Notes on a nanobody against AmmeMemoRadiSam system protein A

The target is AmmeMemoRadiSam system protein A from Spirochaetales, possibly one domain of the full protein: MELNLDNKEKEYYLKISRQAIADELGITFKTDIDPNYNPPHGKDLYGVFVTLTEEGELRGCIGYIRGYESLVNSIRKMAKEAAFHDFRFGPLRKEEFEKIKIEISILSPMQKINSIDEIVIGRDGLMITRQNYSGLLLPQVPVEYNWDLKTYLEHLCMKAGLPTNAYNLPGTIIYRFSAYIFSED
The binder is a nanobody, a single antibody domain, numbered like the target sequentially along its chain: QVQLQESGGGLVQAGGSLRLSCAAAGRTFGISAMGWFRQAPGKEREFVGTMNLSTGKTYYADSVKGRFIISRDNAKNTVYLQMNSLKPEDTAVYYCAAFDDLLGGPRPRIYWGQGTQVTVSS

Predicted starting complex, target first:
Amino acid sequence: MELNLDNKEKEYYLKISRQAIADELGITFKTDIDPNYNPPHGKDLYGVFVTLTEEGELRGCIGYIRGYESLVNSIRKMAKEAAFHDFRFGPLRKEEFEKIKIEISILSPMQKINSIDEIVIGRDGLMITRQNYSGLLLPQVPVEYNWDLKTYLEHLCMKAGLPTNAYNLPGTIIYRFSAYIFSED
Amino acid sequence: QVQLQESGGGLVQAGGSLRLSCAAAGRTFGISAMGWFRQAPGKEREFVGTMNLSTGKTYYADSVKGRFIISRDNAKNTVYLQMNSLKPEDTAVYYCAAFDDLLGGPRPRIYWGQGTQVTVSS
């Protein structure tokens, strides 16, 4: 089942994300968010990633892989997490606020696959689990790096801390999911 | 799976310099970034700086920018924190951190060292 948001709902989620970051920075930033608007999917339980880029480079990316709380609350929280608690890059600074772009990825429920032949590059994000190890790659990753399926699976295994052939081993479970992705202009 | 050992702490006069080292051992593949945090008595552990290990790009807290420099020696799997123009407020236990993206999930897993004491006297 594919998620489909109209432009008003996408704009709403991007605006609350930017407002959440502005509030944490202490910036007076006014979006024209209608306080009476109820986004149609706002109470639904989806996994969500918020990605920040700055000058075309990754600046922060944090998310939930499962819907633990409402989509609206998850988006607000993940915007702040990506901005201030992705310590690979340090907390976002006030002078960076106008330089970032926000992207939101809403994840479909995970679907276990029975064969790697079910995987479609560009459509499918993947999660792998084996024993106590897990890892996840979003659907755009193999397209951005121009990976074939074998390379995608090998990097997925490495992401999980597994041997690169782990996708062939007994006890390995692979899930596919889709991501509904939208970003600021 | 990743063990971090800090060294190089000690007592130094204000305005002085000190270099901390962090040696990484064990499963070091998949570590995407390494960096430093510090914790003064009665305060929360705070970010000092990190280095992205694939690009070499560094990020610093405002309080240390221009005074502290992160570098590494790939041959030894060692990351350094060069601390210049030290101030009494830099007094803290300094912790090395390694960010392991290979485990997946909502955020990188963080491995911590044991910490090394830095004391800056006036």
């Amino acid at each position: 089942m594919e998620l489909n948001l109209d432009n008003k709902e996408k704009e709403y989620y991007l605006k609350i994300s930017r407002q959440a970051i502005a509030d944490e920075l202490g910036i007076t930033f006014k979006t024209d968010i209608d306080p009476n608007y109820n986004p149609p999917h706002g109470k639904d339980l989806y996994g969500v990633f918020v990605t920040l880029t700055e000058e075309g480079e990754l600046r922060g990316c944090i998310g939930y892989i499962r819907g633990y709380e409402s989509l609206v609350n998850s988006i607000r929280k993940m915007a702040k997490e990506a901005a201030f608690h992705d310590f690979r890059f340090g907390p976002l600074r006030k002078e960076e606020f106008e330089k970032i772009k926000i992207e939101i990825s809403i994840l479909s429920p995970m679907q276990k696959i029975n064969s790697i032949d079910e995987i479609v590059i560009g459509r499918d994000g993947l999660m792998i689990t084996r024993q106590n190890y897990s890892g996840l790659l979003l659907p755009q990753v193999p397209v951005e790096y121009n990976w074939d399926l074998k390379t995608y699976l090998e990097h997925l295994c490495m992401k999980a801390g597994l041997p690169t052939n782990a996708y062939n081993l007994p006890g390995t479970i692979i899930y596919r999911f889709s991501a509904y992705i939208f970003s600021e202009d | 799976q990743v063990q971090l050992q800090e060294s190089g702490g000690g007592l130094v006069q204000a305005g002085g310099s000190l270099r901390l080292s962090c040696a990484a051992a064990g499963r070091t593949f998949g570590i995407s970034a390494m960096g430093w945090f510090r914790q003064a008595p009665g305060k929360e552990r705070e970010f000092v700086g990190t280095m992205n290990l694939s690009t070499g790009k560094t990020y610093y807290a405002d309080s240390v920018k221009g005074r502290f420099i992160i570098s590494r020696d790939n041959a030894k799997n060692t990351v350094y924190l060069q601390m210049n123009s030290l101030k009494p407020e830099d007094t803290a236990v300094y912790y090395c951190a390694a960010f392991d993206d290979l485990l997946g999930g909502p955020r990188p897993r963080i491995y911590w060292g044991q910490g090394t004491q830095v004391t800056v006297s006036s």
Every structure and every outcome described here was computed, not measured in a laboratory.

The first candidate carried T50I/L103F. Thr50, in the second binding loop (CDR2), used its side chain to hydrogen-bond the backbone of the target's Arg88. Leu103, in the third loop (CDR3), lay at the edge of the target's Lys159 with little contact. The pair scored below the starting design, which remained the reference. The model could not place either new side chain reliably. Isoleucine cannot form the hydrogen bond that threonine made, which may be part of the cause, but the two changes were not separated.

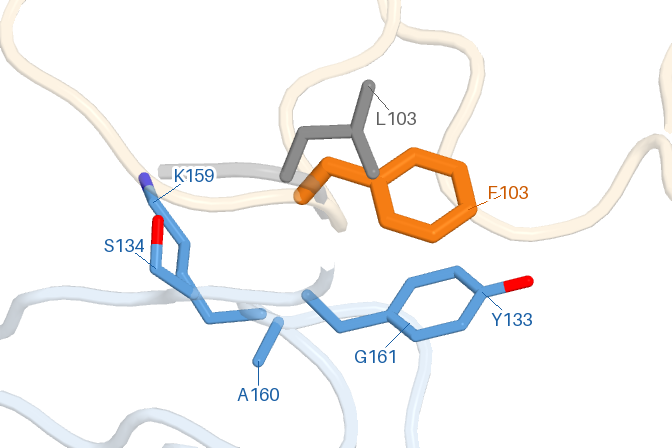
Close-up of L103F, with the old side chain in gray, the new one in orange and the target's Tyr133, Ser134, Lys159, Ala160 and Gly161 in blue. Dashes in these pictures mark polar contacts in a single prediction; a bond that most other predictions lack is treated as absent in the text.

Next came Y59I/P108H. Tyr59 in CDR2 packed against the target's Phe89, and Pro108 in CDR3 rested on the target's Arg88. Predicted affinity fell, and the reference was kept. Neither replacement settled into a dependable position. One plausible reason is that isoleucine, though greasy, lacks the aromatic ring that tyrosine offered to Phe89.

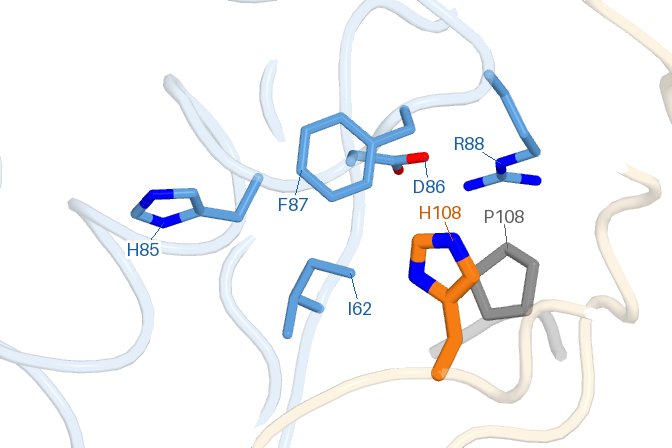
Close-up of P108H beside the target's Ile62, His85, Asp86, Phe87 and Arg88.

The third candidate combined N52D/P106S. Asn52 in CDR2 had no lasting contact with the target, while Pro106 in CDR3 shared a backbone-to-backbone hydrogen bond with the target's Gly63. The pair was expected to hurt binding, and the reference did not move. Both new residues were modelled without a trustworthy placement, so the contacts offer no explanation.

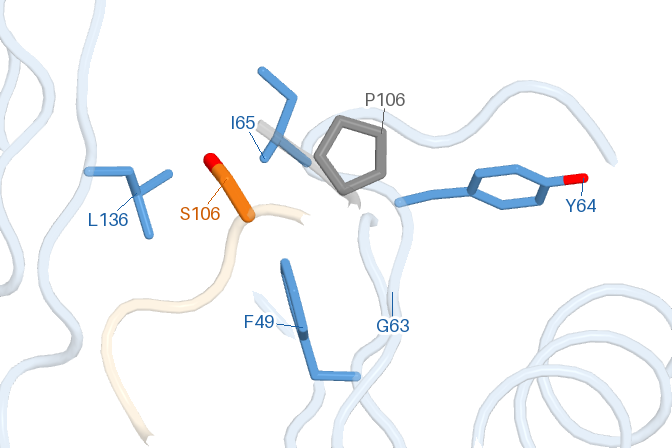
Close-up of P106S with the target's Phe49, Gly63, Tyr64, Ile65 and Leu136.

Y59T/F99V followed. Tyr59 was again the residue against the target's Phe89, and Phe99 in CDR3 packed on the target's Phe87 and Arg88. This candidate scored below the reference, which stood unchanged. The new side chains had no reliable modelled position. Both changes removed an aromatic ring from a surface rich in phenylalanine, a likely reason for the loss, though the share of each is unknown.

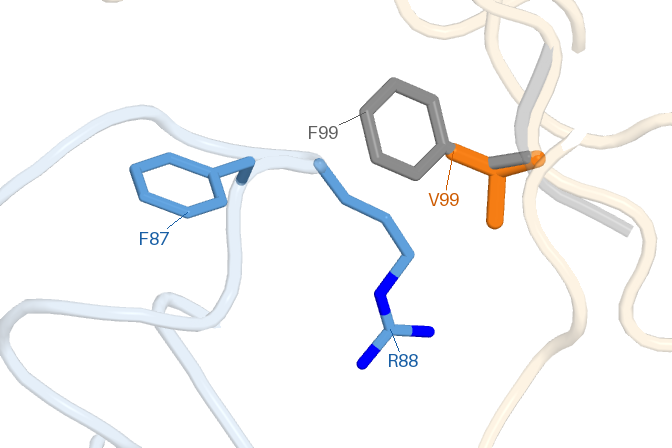
Close-up of F99V laid onto the earlier design's pose, with the target's Phe87 and Arg88.

The next candidate was F29S/P106G. Phe29, in the first loop (CDR1), had no steady contact with the target; Pro106 made the backbone hydrogen bond to Gly63 described above. Predicted affinity rose, and both changes entered the reference. Ser29 still made no steady contact, and Gly106 only brushed the target's Phe49, Cys61 and Arg88, while the binder's Leu103 now packed on the target's Trp147. Glycine's small size may have let this part of CDR3 sit more comfortably, but the pair alone could not show which change mattered.

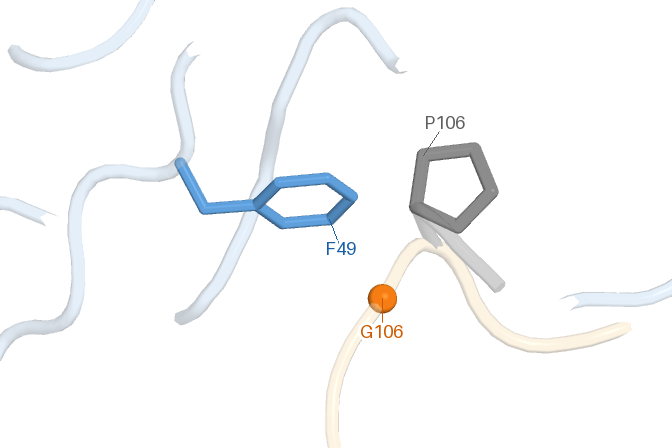
Close-up of P106G, with the old binder laid onto the new pose and the target's Phe49 shown.

S29F then put phenylalanine back at a position where serine touched nothing steadily. The change was predicted to be advantageous and was carried forward. Phe29 now packed on the target's His155 and Met158, although Leu103 lost its contact with Trp147. A large aromatic side chain can cover greasy surface that serine cannot, which probably explains the gain. The reference now differed from the starting design only by P106G, so that change by itself was predicted to help.

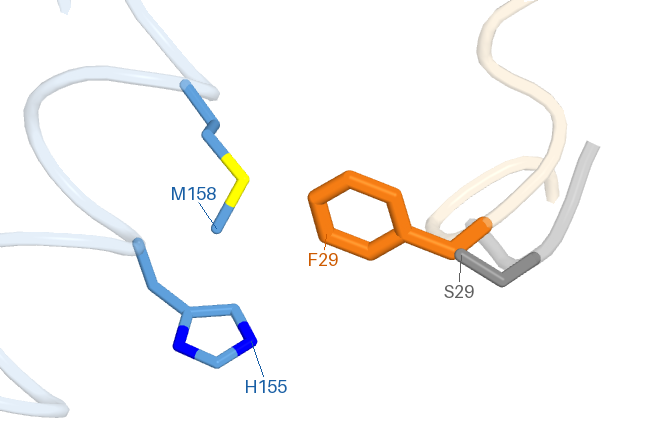
Close-up of S29F with the target's His155 and Met158.

D101E lengthened an acidic side chain in CDR3. Asp101 had only slight contact with the target's Arg88 and Lys159. The candidate scored below the reference, and Asp101 was retained. Glu101 kept the same slight contacts and the same charge, so its own surroundings do not explain the result. Nearby, Thr50 gained a hydrogen bond to the backbone of the target's Phe87 but stopped packing on Arg88, and Tyr59 lost its packing on the target's Arg59.

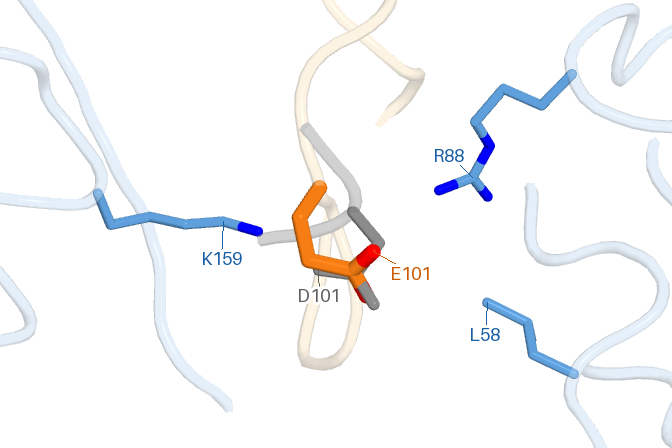
Close-up of D101E with the target's Leu58, Arg88 and Lys159.

Y59E/G106L altered two positions already seen. Tyr59 packed on the target's Arg59 and Phe89, and Gly106 held a backbone-to-backbone hydrogen bond with Gly63. Predicted affinity fell steeply, and neither change was kept. No dependable position was found for either residue. Leucine is much bulkier than glycine and may have crowded the spot, but the damage cannot be assigned to one change.

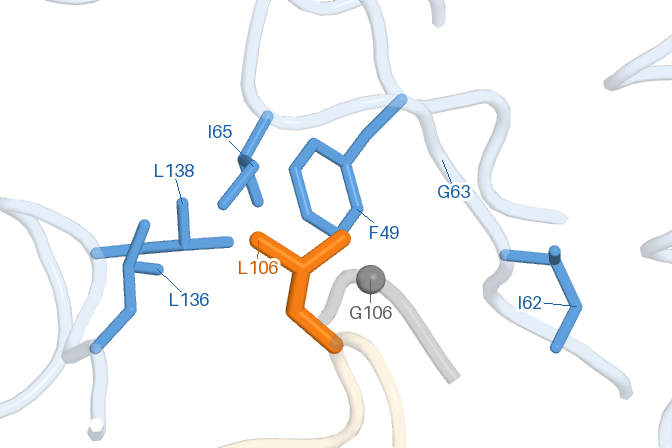
Close-up of G106L laid onto the earlier design's pose, with the target's Phe49, Ile62, Gly63, Ile65, Leu136 and Leu138.

A33F was tried alone. Ala33, in CDR1, packed its small side chain on the target's Arg88. The change was expected to help, and Phe33 joined the reference. It packed on both Arg88 and Phe89. Around it, the binder's Phe47 moved from Phe87 and Pro91 to Phe89, Ile110 reached Phe87, and Tyr59 let go of Arg59. The larger aromatic surface against Phe89 is the likely source of the gain.

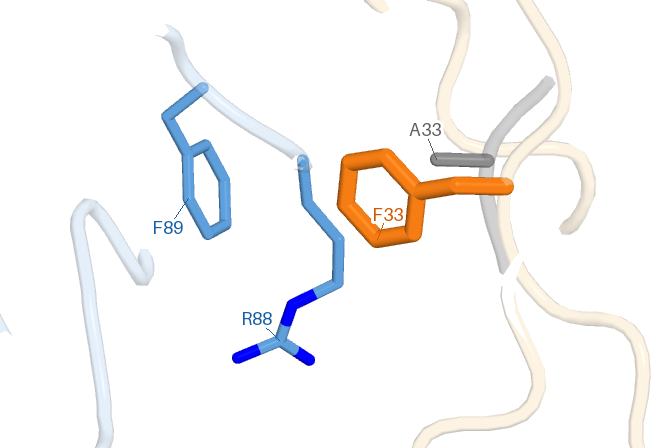
Close-up of A33F with the target's Arg88 and Phe89.

The next candidate joined F33E/F99W. Phe33 packed on the target's Arg88 and Phe89, and Phe99 on Phe87 and Arg88. The pair was predicted to be highly damaging, and the reference was unchanged. Neither side chain could be placed with confidence. Tryptophan is larger than phenylalanine and may not have fitted at 99, but the change at 33 could equally be to blame.

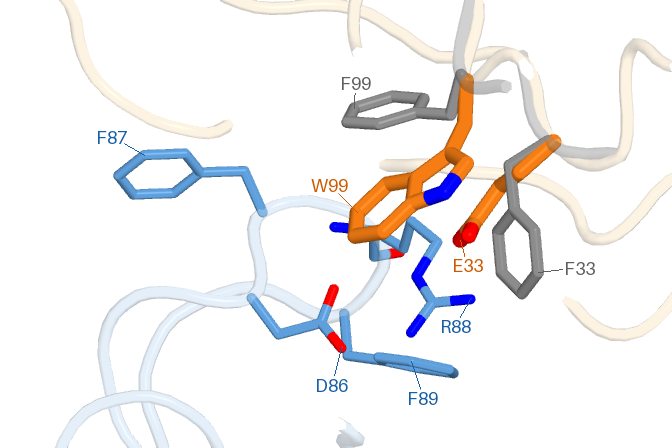
Close-up of F99W and F33E laid onto the earlier design's pose, with the target's Asp86, Phe87, Arg88 and Phe89.

F33L/F99H changed the same two residues, with the same starting contacts. It too scored far below the reference, which was kept. Again the model gave no reliable placement. Histidine is more polar than phenylalanine and probably suits the greasy face of Phe87 less well; the effect of leucine at 33 remains unresolved.

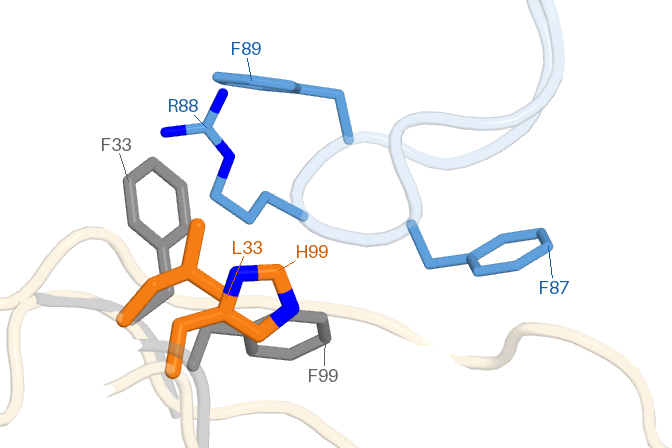
Close-up of F99H and F33L laid onto the earlier design's pose, with the target's Phe87, Arg88 and Phe89.

D101R/L102Y came next. Asp101 now formed a salt bridge with the target's Arg88, and Leu102 both packed on Lys159 and hydrogen-bonded to it through its backbone. Predicted affinity was essentially unchanged, so the reference stayed as it was. Arg101 and Tyr102 both packed on Lys159, and Phe47 regained contact with Pro91. This new packing may have offset the lost salt bridge.

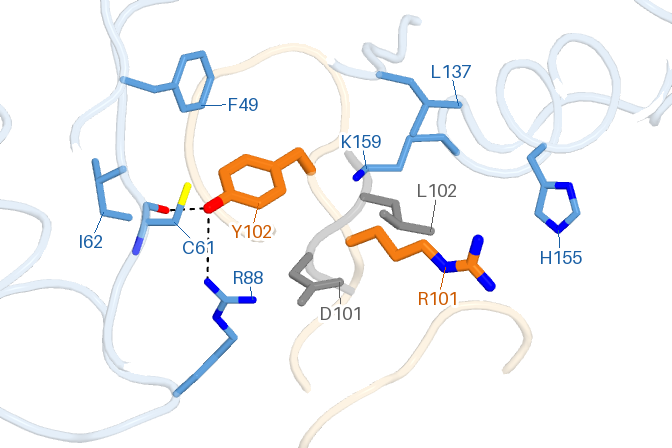
Close-up of L102Y and D101R with the target's Phe49, Cys61, Ile62, Arg88, Leu137, His155 and Lys159.

D101Q tested the same position alone, again giving up the salt bridge between Asp101 and Arg88. The change was predicted to be tolerated, with no clear movement either way, and was not adopted. Gln101 packed on Lys159 instead. That salt bridge therefore seems to contribute little that other contacts cannot replace.

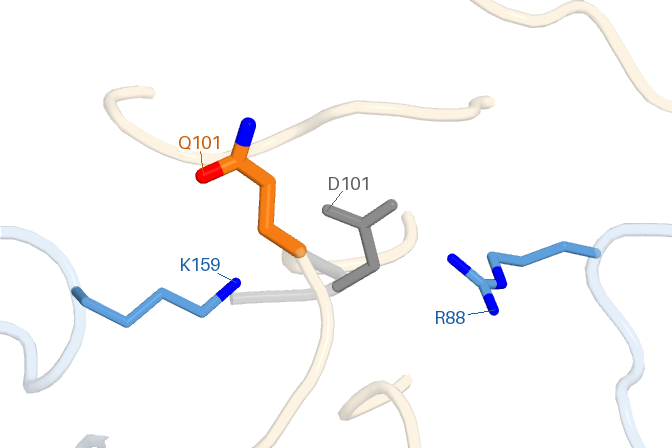
Close-up of D101Q with the target's Arg88 and Lys159.

R107F replaced a CDR3 arginine that packed on the target's Ile62 and formed a salt bridge with Glu81. The candidate scored below the reference, and Arg107 stayed. Phe107 still packed on Ile62, but the hydrogen bond between Gly106 and Gly63 disappeared. Phenylalanine has no charge to pair with Glu81, a probable reason for the drop.

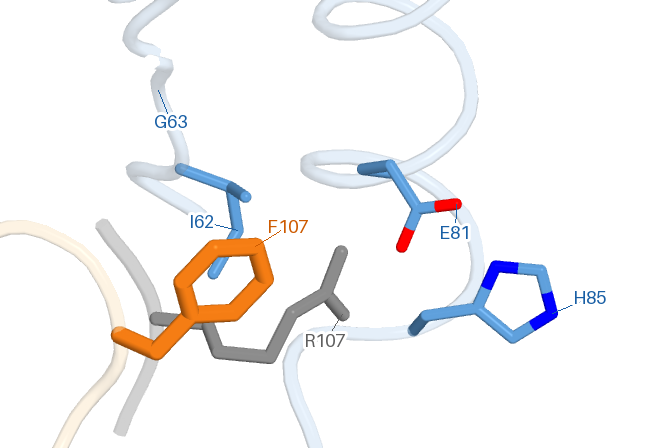
Close-up of R107F with the target's Ile62, Gly63, Glu81 and His85.

R27M/R107V returned to that arginine and added a CDR1 change. Arg27 had only marginal contact with the target's Gly161 and Leu162; Arg107 had the contacts just described. Predicted affinity dropped sharply, and the reference was kept. The whole pose shifted, Met27 found no steady partner, and Val107 only skimmed Phe49, Gly63 and Lys159. Losing positive charge opposite Glu81 may again have contributed, but the two changes were not isolated.

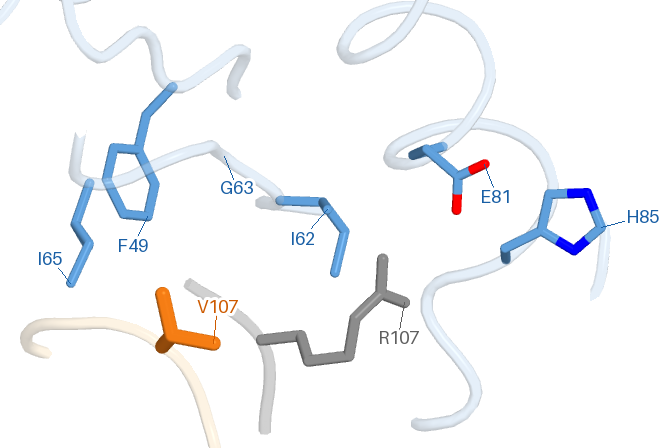
Close-up of R107V with the target's Phe49, Ile62, Gly63, Ile65, Glu81 and His85.

F33R/T55S followed. Phe33 packed on Arg88 and Phe89, while Thr55 in CDR2 had no steady contact. Predicted affinity increased, and both changes were carried forward. Arg33 packed on the same two target residues, and Ser55 hydrogen-bonded to the target's Glu57. The pose shifted as well: Phe29 reached Glu154 and Thr164, and the binder's Lys57 formed a salt bridge with Glu55. The added polar contacts with acidic residues may account for the gain, without showing which change was responsible.

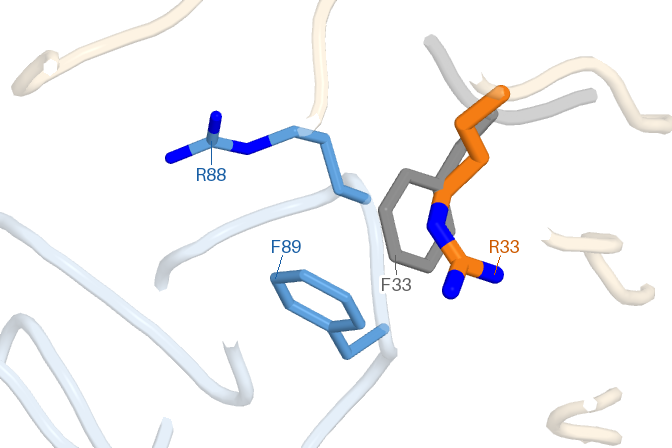
Close-up of F33R with the target's Arg88 and Phe89.

The next candidate was K57F/D101N. Lys57 in CDR2 made salt bridges with the target's Glu54 and Glu55, and Asp101 lightly touched Leu58, Arg88, Phe89 and Tyr145. The pair scored above the reference and replaced it. Phe57 packed on Glu55 and Glu57, and the backbone of Asn101 hydrogen-bonded to Tyr145. Asn52 gained a hydrogen bond to Glu57, and Tyr59 gained packing on Glu54 and a side-chain hydrogen bond to the backbone of Leu58. Some packing by Phe37, Thr50 and Arg107 was lost. The new contacts may outweigh the lost salt bridges, but the credit cannot be divided.

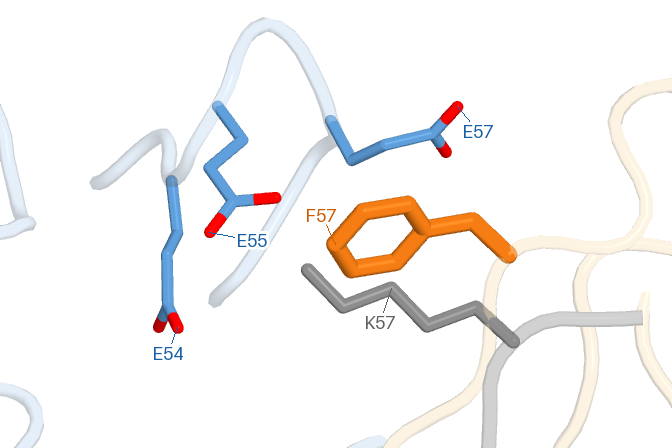
Close-up of K57F with the target's Glu54, Glu55 and Glu57.

This became the overall best design, predicted to bind far better than the start. It carries A33R, T55S, K57F, D101N and P106G: QVQLQESGGGLVQAGGSLRLSCAAAGRTFGISRMGWFRQAPGKEREFVGTMNLSSGFTYYADSVKGRFIISRDNAKNTVYLQMNSLKPEDTAVYYCAAFDNLLGGGRPRIYWGQGTQVTVSS

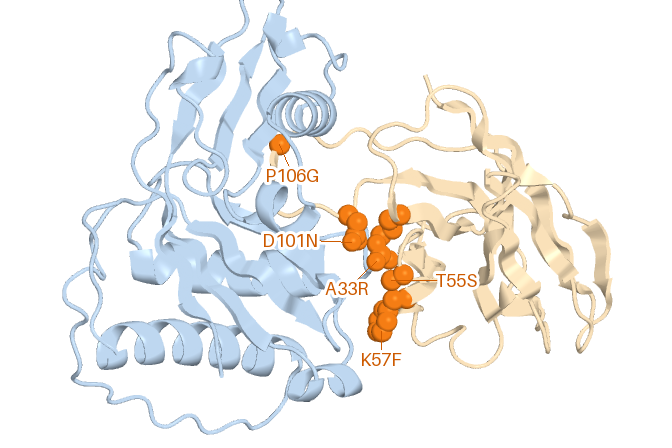
The whole final complex, with the target in pale blue, the binder in pale orange and the side chains that differ from the start as orange spheres.

What do the predictions favor against this target? The center of the site is the stretch Phe87, Arg88 and Phe89. Phe99 and Tyr59 should keep their aromatic rings there: every replacement tried at either position lost, though always alongside another change. Thr50 adds a side-chain hydrogen bond to the backbone of Arg88. At position 33, a large side chain is favored over alanine; phenylalanine helped alone, while arginine did so only together with T55S.

The acidic stretch Glu54, Glu55 and Glu57 faces CDR2. Polar residues at 52 and 55 suit it in the final model, and phenylalanine at 57 was accepted in a winning pair. At the other edge, Phe29 is preferred over serine because it can cover His155 and Met158.

In CDR3, glycine at 106 is the clearest preference, and bulk there is best avoided. Arg107 is worth keeping, since phenylalanine hurt on its own and valine lost in a pair. Position 101 is more forgiving: glutamine was neutral and asparagine was part of a winning pair, but glutamate hurt for reasons the contacts do not reveal. Leu102 and Leu103 supply greasy packing in the final model, on surfaces that include Leu137 and Leu138.